The target is a bacterial MIP18 family-like domain-containing protein.

Target sequence: MKEDYSSLEDRIVSVLKRIYDPEIPVDIYELGLIYDIQVFHEKEVKIVMTLTTSNCPVADSLPIKVKEKVQSIEGIKKVDVILTFDPPWSREFMSEEARLELGML

Starting nanobody (both chains are numbered sequentially): QVQLVESGGGLVQAGGSLRLSCAASGSISSFFFNGWYRQAPGKQRELVATILSRGPPLYADSVKGRFTISRDNAKNTVYLQMNSLKPEDTAVYYCRHTAPLGSELIDYWGQGTQVTVSS

Computed backbone of the complex, before any changes:
């Protein structure tokens, strides 16, 4: 049963919604940069994420910021952030809210 | 060890429909990426459709509006519904699963299922 970990996932999502892409003024969760969140029994977390482009100048700093912010959540003992570009990000991954905020995309 | 088993291929007339299934067995019960790829004779393998654990599916332009990818997490199974089939859809179709293992991502591929669309 995964019921004990669902509230932790909600807290992780809440934290991710406060992290913004440095070039696009939308949080990384609504932008569709988070491909997966997995929470394990020992309060270990894996996050699979991407960037809007593989040549993003902040490719090194954003995954580190994600790790630091998620690891600061009370009860989390370890966070692994895995960056991938397969599949590459697409604007279709953005939430409806994100598309409304960006109107000009 | 994870094994992927495709099924649902076959011979169908142009305009017809097929539903492919890709069932995952073994120790992996959760994956973040599933994809269907196809390879026609003499061509390179190409992406047909993808689905992430989070977010909407994506499709190759050649199949948009005709194909639908979906997943059933309880069965560890991914489906490709193929409607309005054309002879150019003839190919071997492969499913791909990608899952995290440690700090890396590992790909698993099925053996392939033949789809043949006659005119």
């Amino acid at each position: 049963m995964k019921e004990d970990y669902s509230s932790l996932e909600d807290r992780i999502v809440s934290v991710l919604k406060r992290i913004y892409d440095p070039e696009i003024p939308v949080d990384i969760y609504e932008l569709g940069l988070i491909y997966d969140i997995q929470v394990f029994h020992e309060k270990e977390v894996k996050i699979v994420m991407t960037l809007t482009t593989s040549n993003c100048p902040v490719a090194d700093s954003l995954p580190i910021k994600v790790k630091e912010k998620v690891q600061s959540i009370e009860g989390i003992k370890k966070v692994d952030v895995i960056l991938t570009f397969d599949p590459p990000w697409s604007r279709e991954f953005m939430s409806e809210e994100a598309r409304l905020e960006l109107g000009m995309l | 060890q994870v094994q992927l088993v495709e099924s649902g291929g076959g011979l169908v007339q142009a305009g017809g429909s097929l539903r492919l299934s890709c069932a995952a067995s073994g120790s992996i019960s959760s994956f973040f990426f599933n994809g269907w790829y196809r390879q026609a004779p003499g061509k390179q393998r190409e992406l047909v459709a993808t689905i992430l654990s989070r977010g909407p599916p994506l499709y190759a332009d050649s199949v948009k509006g005709r194909f639908t990818i979906s997943r059933d997490n309880a069965k560890n199974t991914v489906y490709l519904q193929m409607n309005s089939l054309k002879p150019e859809d003839t190919a071997v179709y492969y499913c791909r699963h990608t899952a995290p293992l440690g700090s890396e991502l590992i790909d698993y591929w099925g053996q392939g299922t033949q789809v043949t669309v006659s005119s």

All structures and changes in binding described here are predictions, not measurements.

## Mutant 1

S30N/R54Y ranks about level with the starting design, which remains the incumbent. In CDR1, N30 turns a glancing contact with target Q38 into hydrogen bonds. In CDR2, R54 forms a salt bridge with target E9 and a hydrogen bond to Y29, whereas Y54 hydrogen-bonds to E9 and lies along I34 to I37. Binder S53 loses its bond to the target Y35 backbone, so gains and losses may cancel.

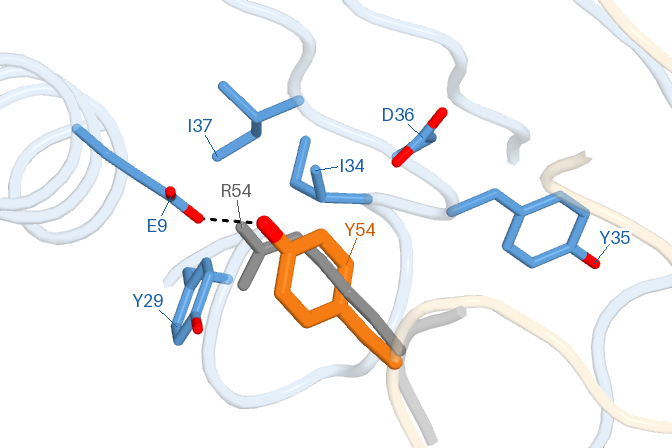
R54Y beside target E9, Y29 and I34 to I37, with the old side chain gray, the new one orange and target residues blue. Only one of the repeated predictions is pictured each time, with dashes for its possible hydrogen bonds; the text goes by what most predictions agree on, which may be fewer bonds.

## Mutant 2

R54G/L58I is predicted to bind far worse and yields no reliable complex. Glycine removes the side chain that reaches target E9, Y29 and I37, while isoleucine reshapes the CDR2 contact with target S90, E92 and F93. Losing a whole side chain seems the likelier cause, but neither edit is tested alone.

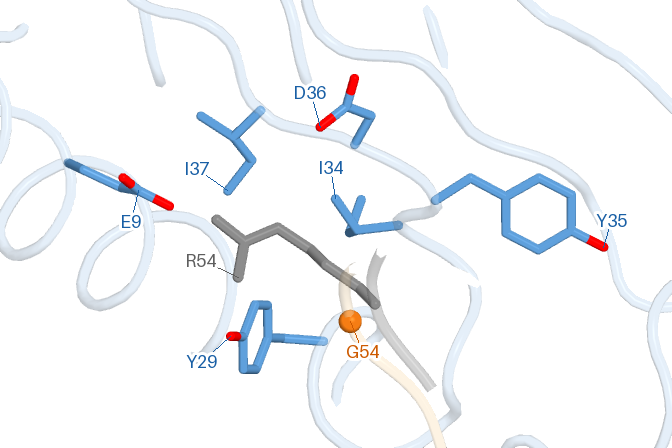
R54G with target E9, Y29 and I37.

## Mutant 3

F32M/S53N/L58K scores below the incumbent. M32 in CDR1 keeps phenylalanine's partners, target Y35, D36 and V48. N53 still hydrogen-bonds to target D36 but loses serine's bond to the Y35 backbone. K58 retains only target F93 from leucine's patch, and its charge finds no salt bridge with E92.

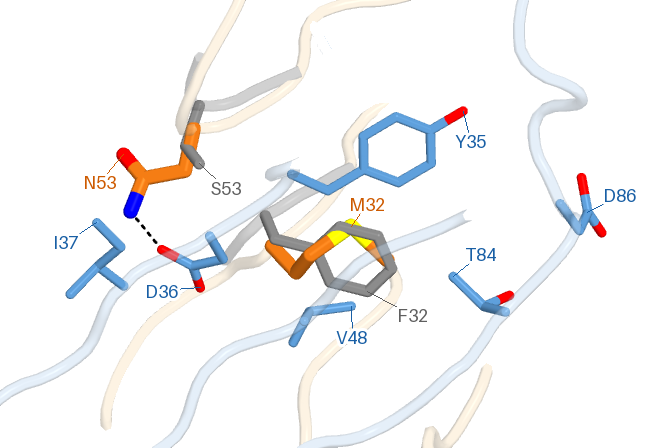
F32M/S53N with target Y35, D36 and V48.

## Mutant 4

L52F/R54Y is expected to be a weaker binder. F52 in CDR2 meets the same target residues as leucine (Y35, P87 and F93), but Y54 now packs against target Y29 and I34 without bonding to E9. Binder P56 and L58 lose contact with target F93 and S90, respectively, suggesting that the bulkier ring displaces the loop.

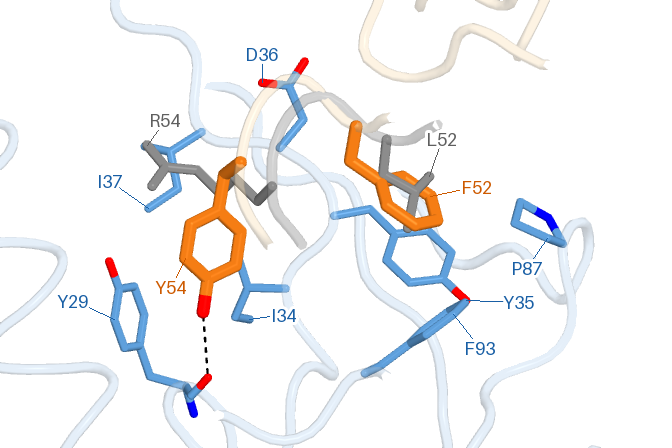
L52F/R54Y with target Y29, I34, Y35, P87 and F93.

## Mutant 5

P56A/R96L is predicted to weaken binding. Alanine only grazes target F93, against which the CDR2 proline packs. In CDR3, leucine gives up arginine's salt bridge with target D86 and makes no lasting contact in return, as befits a nonpolar side chain offered to a carboxylate.

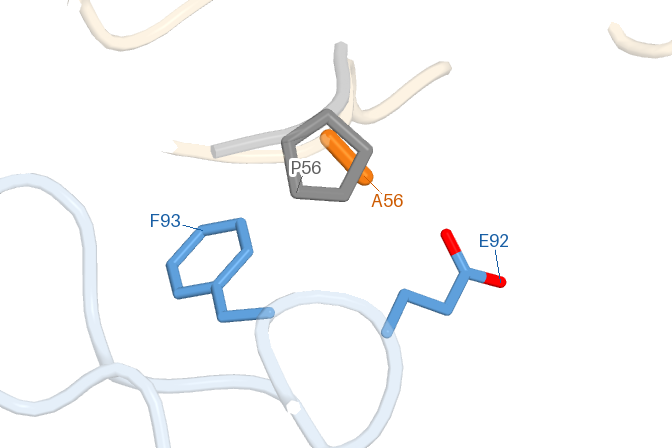
P56A with target E92 and F93.

## Mutant 6

F32Y/L52P/R54N ranks far worse, and its placement on the target is uncertain. Y32 adds a hydroxyl to a ring that packs against target Y35 and V48. P52 constrains the CDR2 backbone, and N54 lacks the length and charge with which arginine engages target E9. Any of these could be responsible.

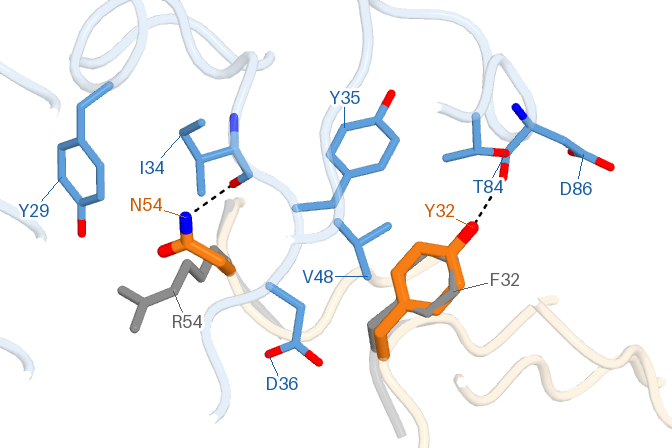
F32Y/R54N with target Y29, Y35, D36 and V48.

## Mutant 7

P57I/R96E/L105M scores far below the incumbent, with no dependable model of the complex. Binder P57 only brushes target E92, while L105 in CDR3 packs against target V48, I82 and T84. The charge reversal is the chief suspect, since E96 would repel target D86, arginine's former partner.

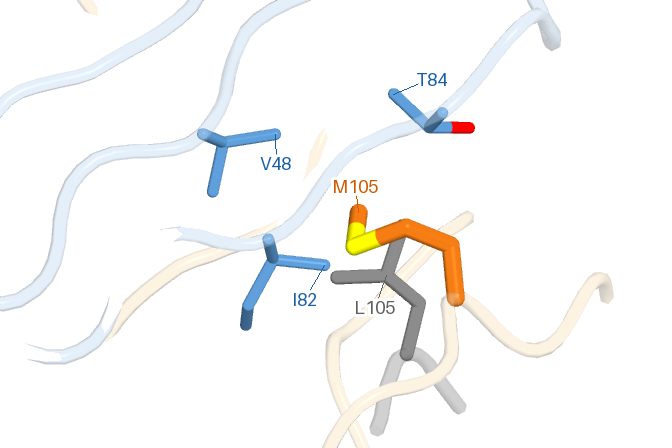
L105M with target V48, I82 and T84.

## Mutant 8

P56S/L58M leaves predicted binding essentially unchanged, so the incumbent stays. M58 preserves leucine's packing against target S90 and F93, though not E92. Serine, like alanine earlier, makes only faint contact with target F93. This tolerance hints that the decline in mutant 5 owes more to losing R96 than P56.

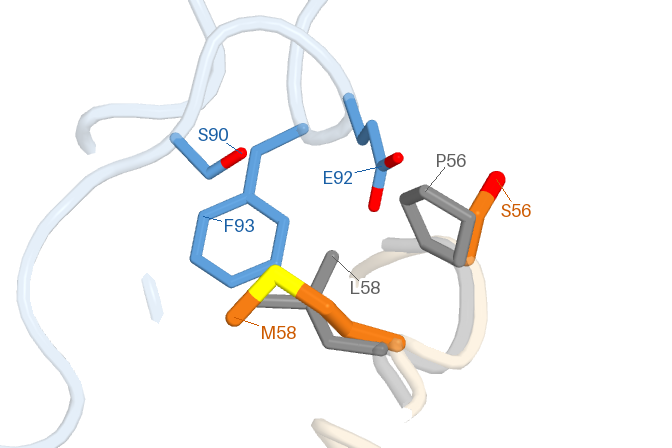
P56S/L58M with target S90, E92 and F93.

## Mutant 9

G55T/P100L is predicted to bind better and becomes the incumbent. Where the CDR2 glycine has no steady partner, threonine packs against target G32 and F93. In CDR3, proline rests only on target K46, whereas leucine also reaches Q38, V48 and I82. Both edits plausibly bury more nonpolar surface, and both are carried forward.

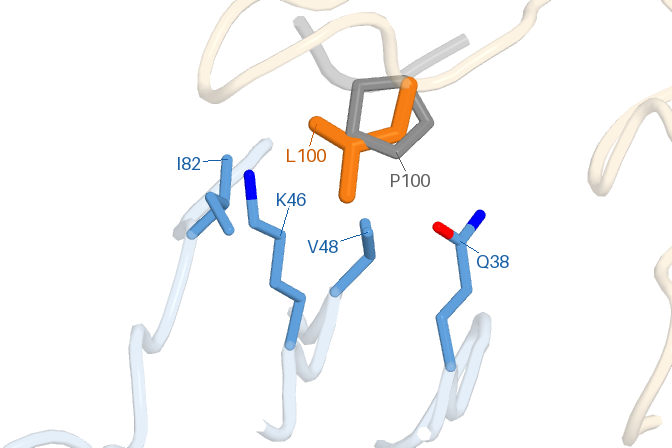
P100L with target Q38, K46, V48 and I82.

## Mutant 10

R54Y/L105I ranks alongside the new incumbent and is not kept. Tyrosine again replaces the salt bridge to target E9 with a hydrogen bond, while binder S53 loses its bonds to target Y35 and D36. I105 holds target I82 and T84 but misses V48, perhaps because it branches closer to the backbone.

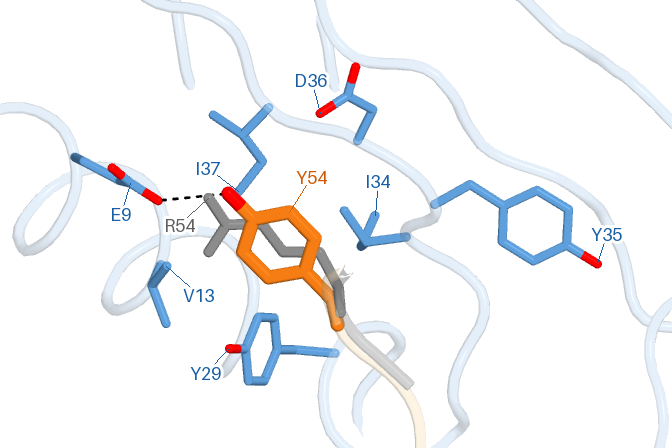
R54Y with target E9, Y29, D36 and I37.

## Mutant 11

L52N/P56N/G102R ranks worse. Polar N52 abandons most of leucine's packing against target Y35, P87 and F93. R102 in CDR3 loses glycine's backbone hydrogen bond to target K46 and brings a positive charge near that lysine. N56 trades packing on target F93 for hydrogen bonds to the E92 and M94 backbone, apparently too little compensation.

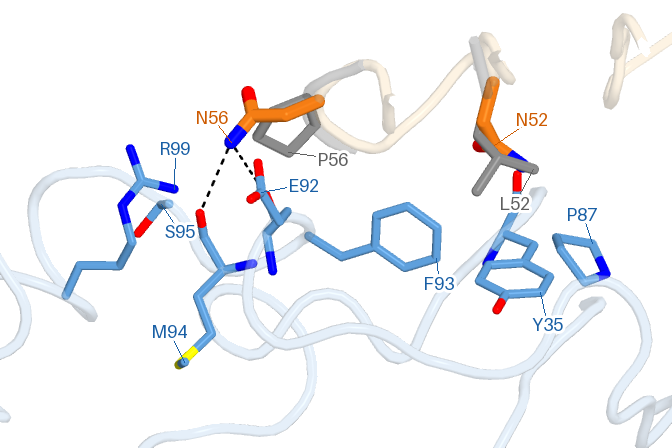
L52N/P56N with target Y35, P87, E92, F93 and M94.

## Mutant 12

L52M/R54Y is expected to be a stronger binder, and both edits enter the incumbent. M52 keeps leucine's contacts with target Y35, P87 and F93. Y54 hydrogen-bonds to target E9 and packs against Y29, D36 and I37, while binder S53 again loses its hydrogen bonds. The contacts do not explain the gain. Because R54Y brings no improvement in its earlier pairings, flexible methionine may fit better beside it than leucine or phenylalanine.

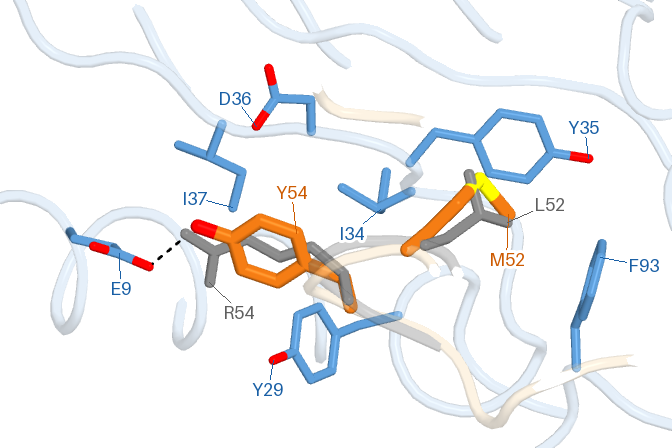
L52M/R54Y with target E9, Y29, Y35, I37 and F93.

## Mutant 13

F32L/S103I scores about the same as the incumbent and is set aside. The smaller L32 keeps target D36 and V48 but lets go of Y35, which binder Y54 picks up. In CDR3, I103 packs against target D80, which serine merely skims. These exchanges may offset one another.

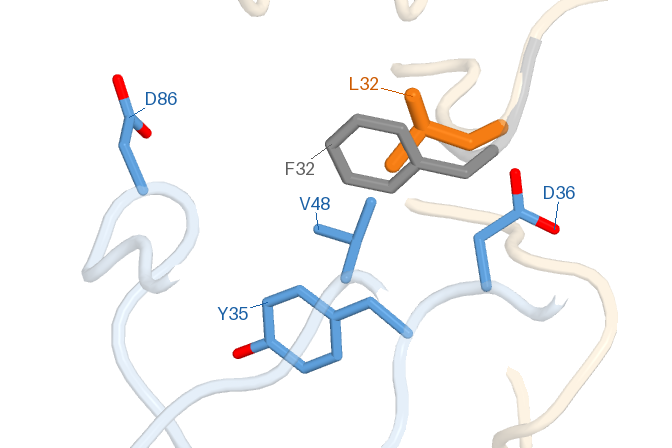
F32L with target Y35, D36 and V48.

## Mutant 14

S30R/F33G/T98Q is predicted to strengthen binding, and all three edits are carried forward. Neither S30 nor T98 has a steady partner in the incumbent. R30 now forms a salt bridge with target D36, hydrogen-bonds to the I37 backbone and packs against Q38, while Q98 in CDR3 bonds to the target D86 backbone. Binder S53 and Y54 also gain backbone-to-backbone hydrogen bonds with target Y35.

G33 surrenders phenylalanine's contact with target P87, and binder M52 leaves target F93. The new polar contacts seem to outweigh these losses, although no single edit can take the credit.

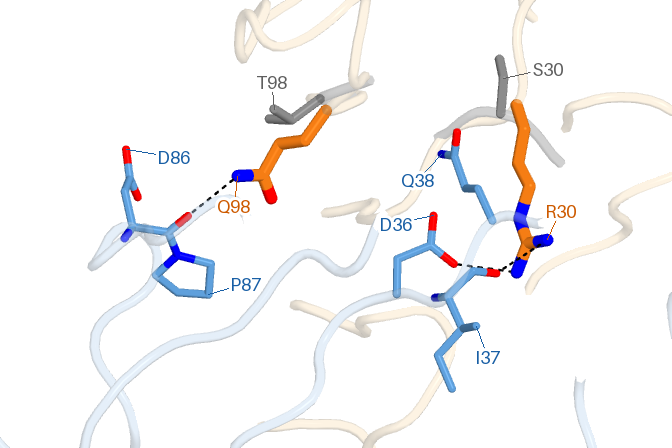
S30R/T98Q with target D36, I37, Q38 and D86.

## Mutant 15

Y59R/R96P is expected to be a much weaker binder. R59, at a previously uninvolved CDR2 position, only grazes target E92. P96 forfeits the salt bridge with target D86, and the backbone bonds from binder S53 and Y54 to target Y35 disappear. Proline may distort CDR3 as well as removing its charge pairing.

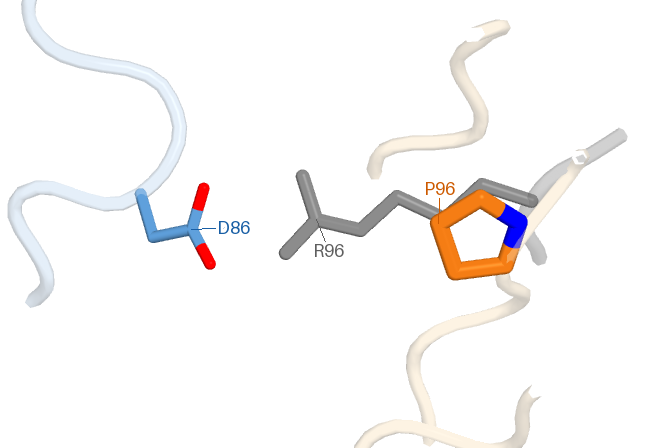
R96P with target D86.

## Mutant 16

M52R/S53A ranks far below the incumbent. R52 retains packing against target Y35 and P87 and adds a hydrogen bond to the D86 backbone, but places a charge in largely nonpolar surroundings. Neither A53 nor binder Y54 keeps its backbone bond to target Y35. Alanine could in principle make the same backbone bond as serine, so the loop has probably shifted.

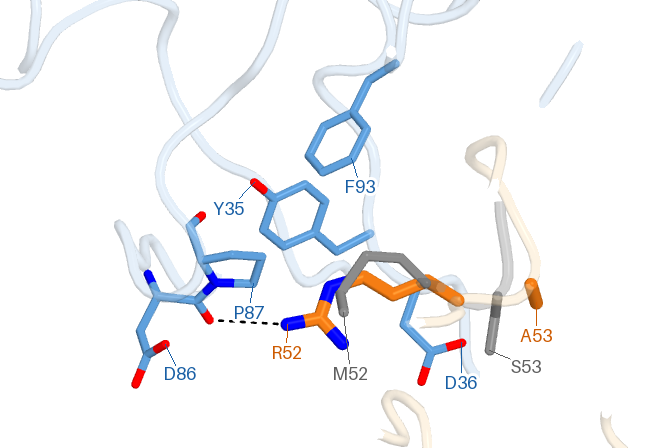
M52R/S53A with target Y35, D86 and P87.

## Mutant 17

S53T/L58Y is predicted to bind worse. Y58 covers the same target residues as leucine (S90, E92 and F93). T53, however, loses serine's backbone bond to target Y35, and binder Y54 and T55 lose their hold on that residue too. Threonine's extra methyl group or the larger ring may push CDR2 out of position.

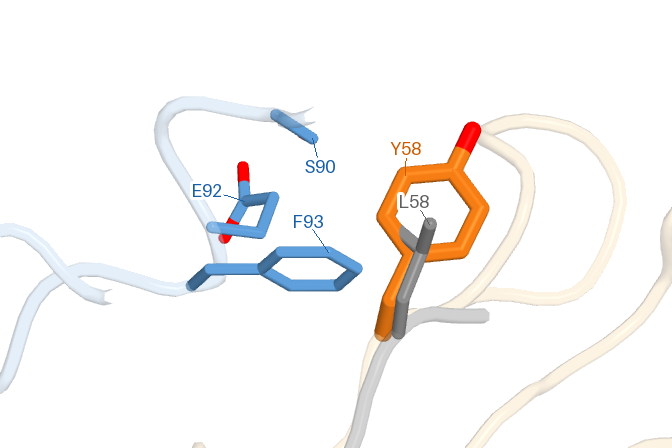
L58Y with target S90, E92 and F93.

## What the target wants

The best design is mutant 14, which carries S30R/F33G/L52M/R54Y/G55T/T98Q/P100L. It is predicted to bind far better than the starting nanobody, and its interface is modelled with confidence.

Final sequence: QVQLVESGGGLVQAGGSLRLSCAASGSISRFFGNGWYRQAPGKQRELVATIMSYTPPLYADSVKGRFTISRDNAKNTVYLQMNSLKPEDTAVYYCRHQALLGSELIDYWGQGTQVTVSS

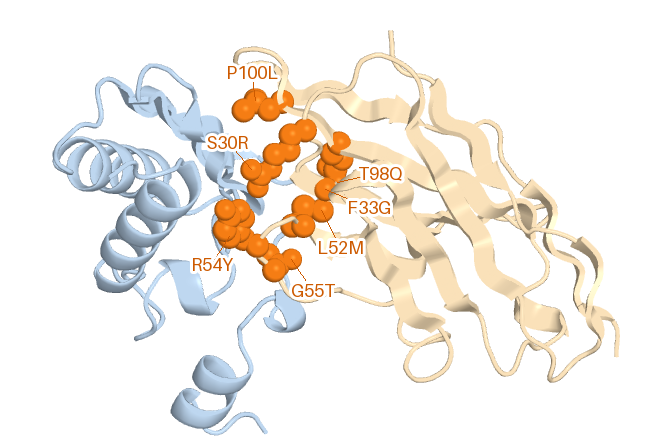
The final complex, with the target pale blue, the binder pale orange and side chains that differ from the start as orange spheres.

The predictions favor a CDR2 that lies closely against target Y35, held by backbone hydrogen bonds from binder S53 and Y54. Position 54 suits a large side chain able to bond to target E9, and position 52 a flexible, nonpolar one against target Y35 and P87. Binder T55, P56 and L58 cover target F93, while F32 packs against target Y35 and V48. In CDR3, leucines at 100 and 105 cover target I82, and G102 bonds through its backbone to target K46.

The target's acidic residues call for positive partners: binder R30 for D36, R96 for D86 and framework K64 for E92. Binder Q98 adds a hydrogen bond to the target D86 backbone.

The predictions disfavor mutants that replace binder R96 or S53, shrink position 54, or put a polar residue, proline or phenylalanine at 52. Because every mutant combines edits, these preferences remain inferences about individual positions.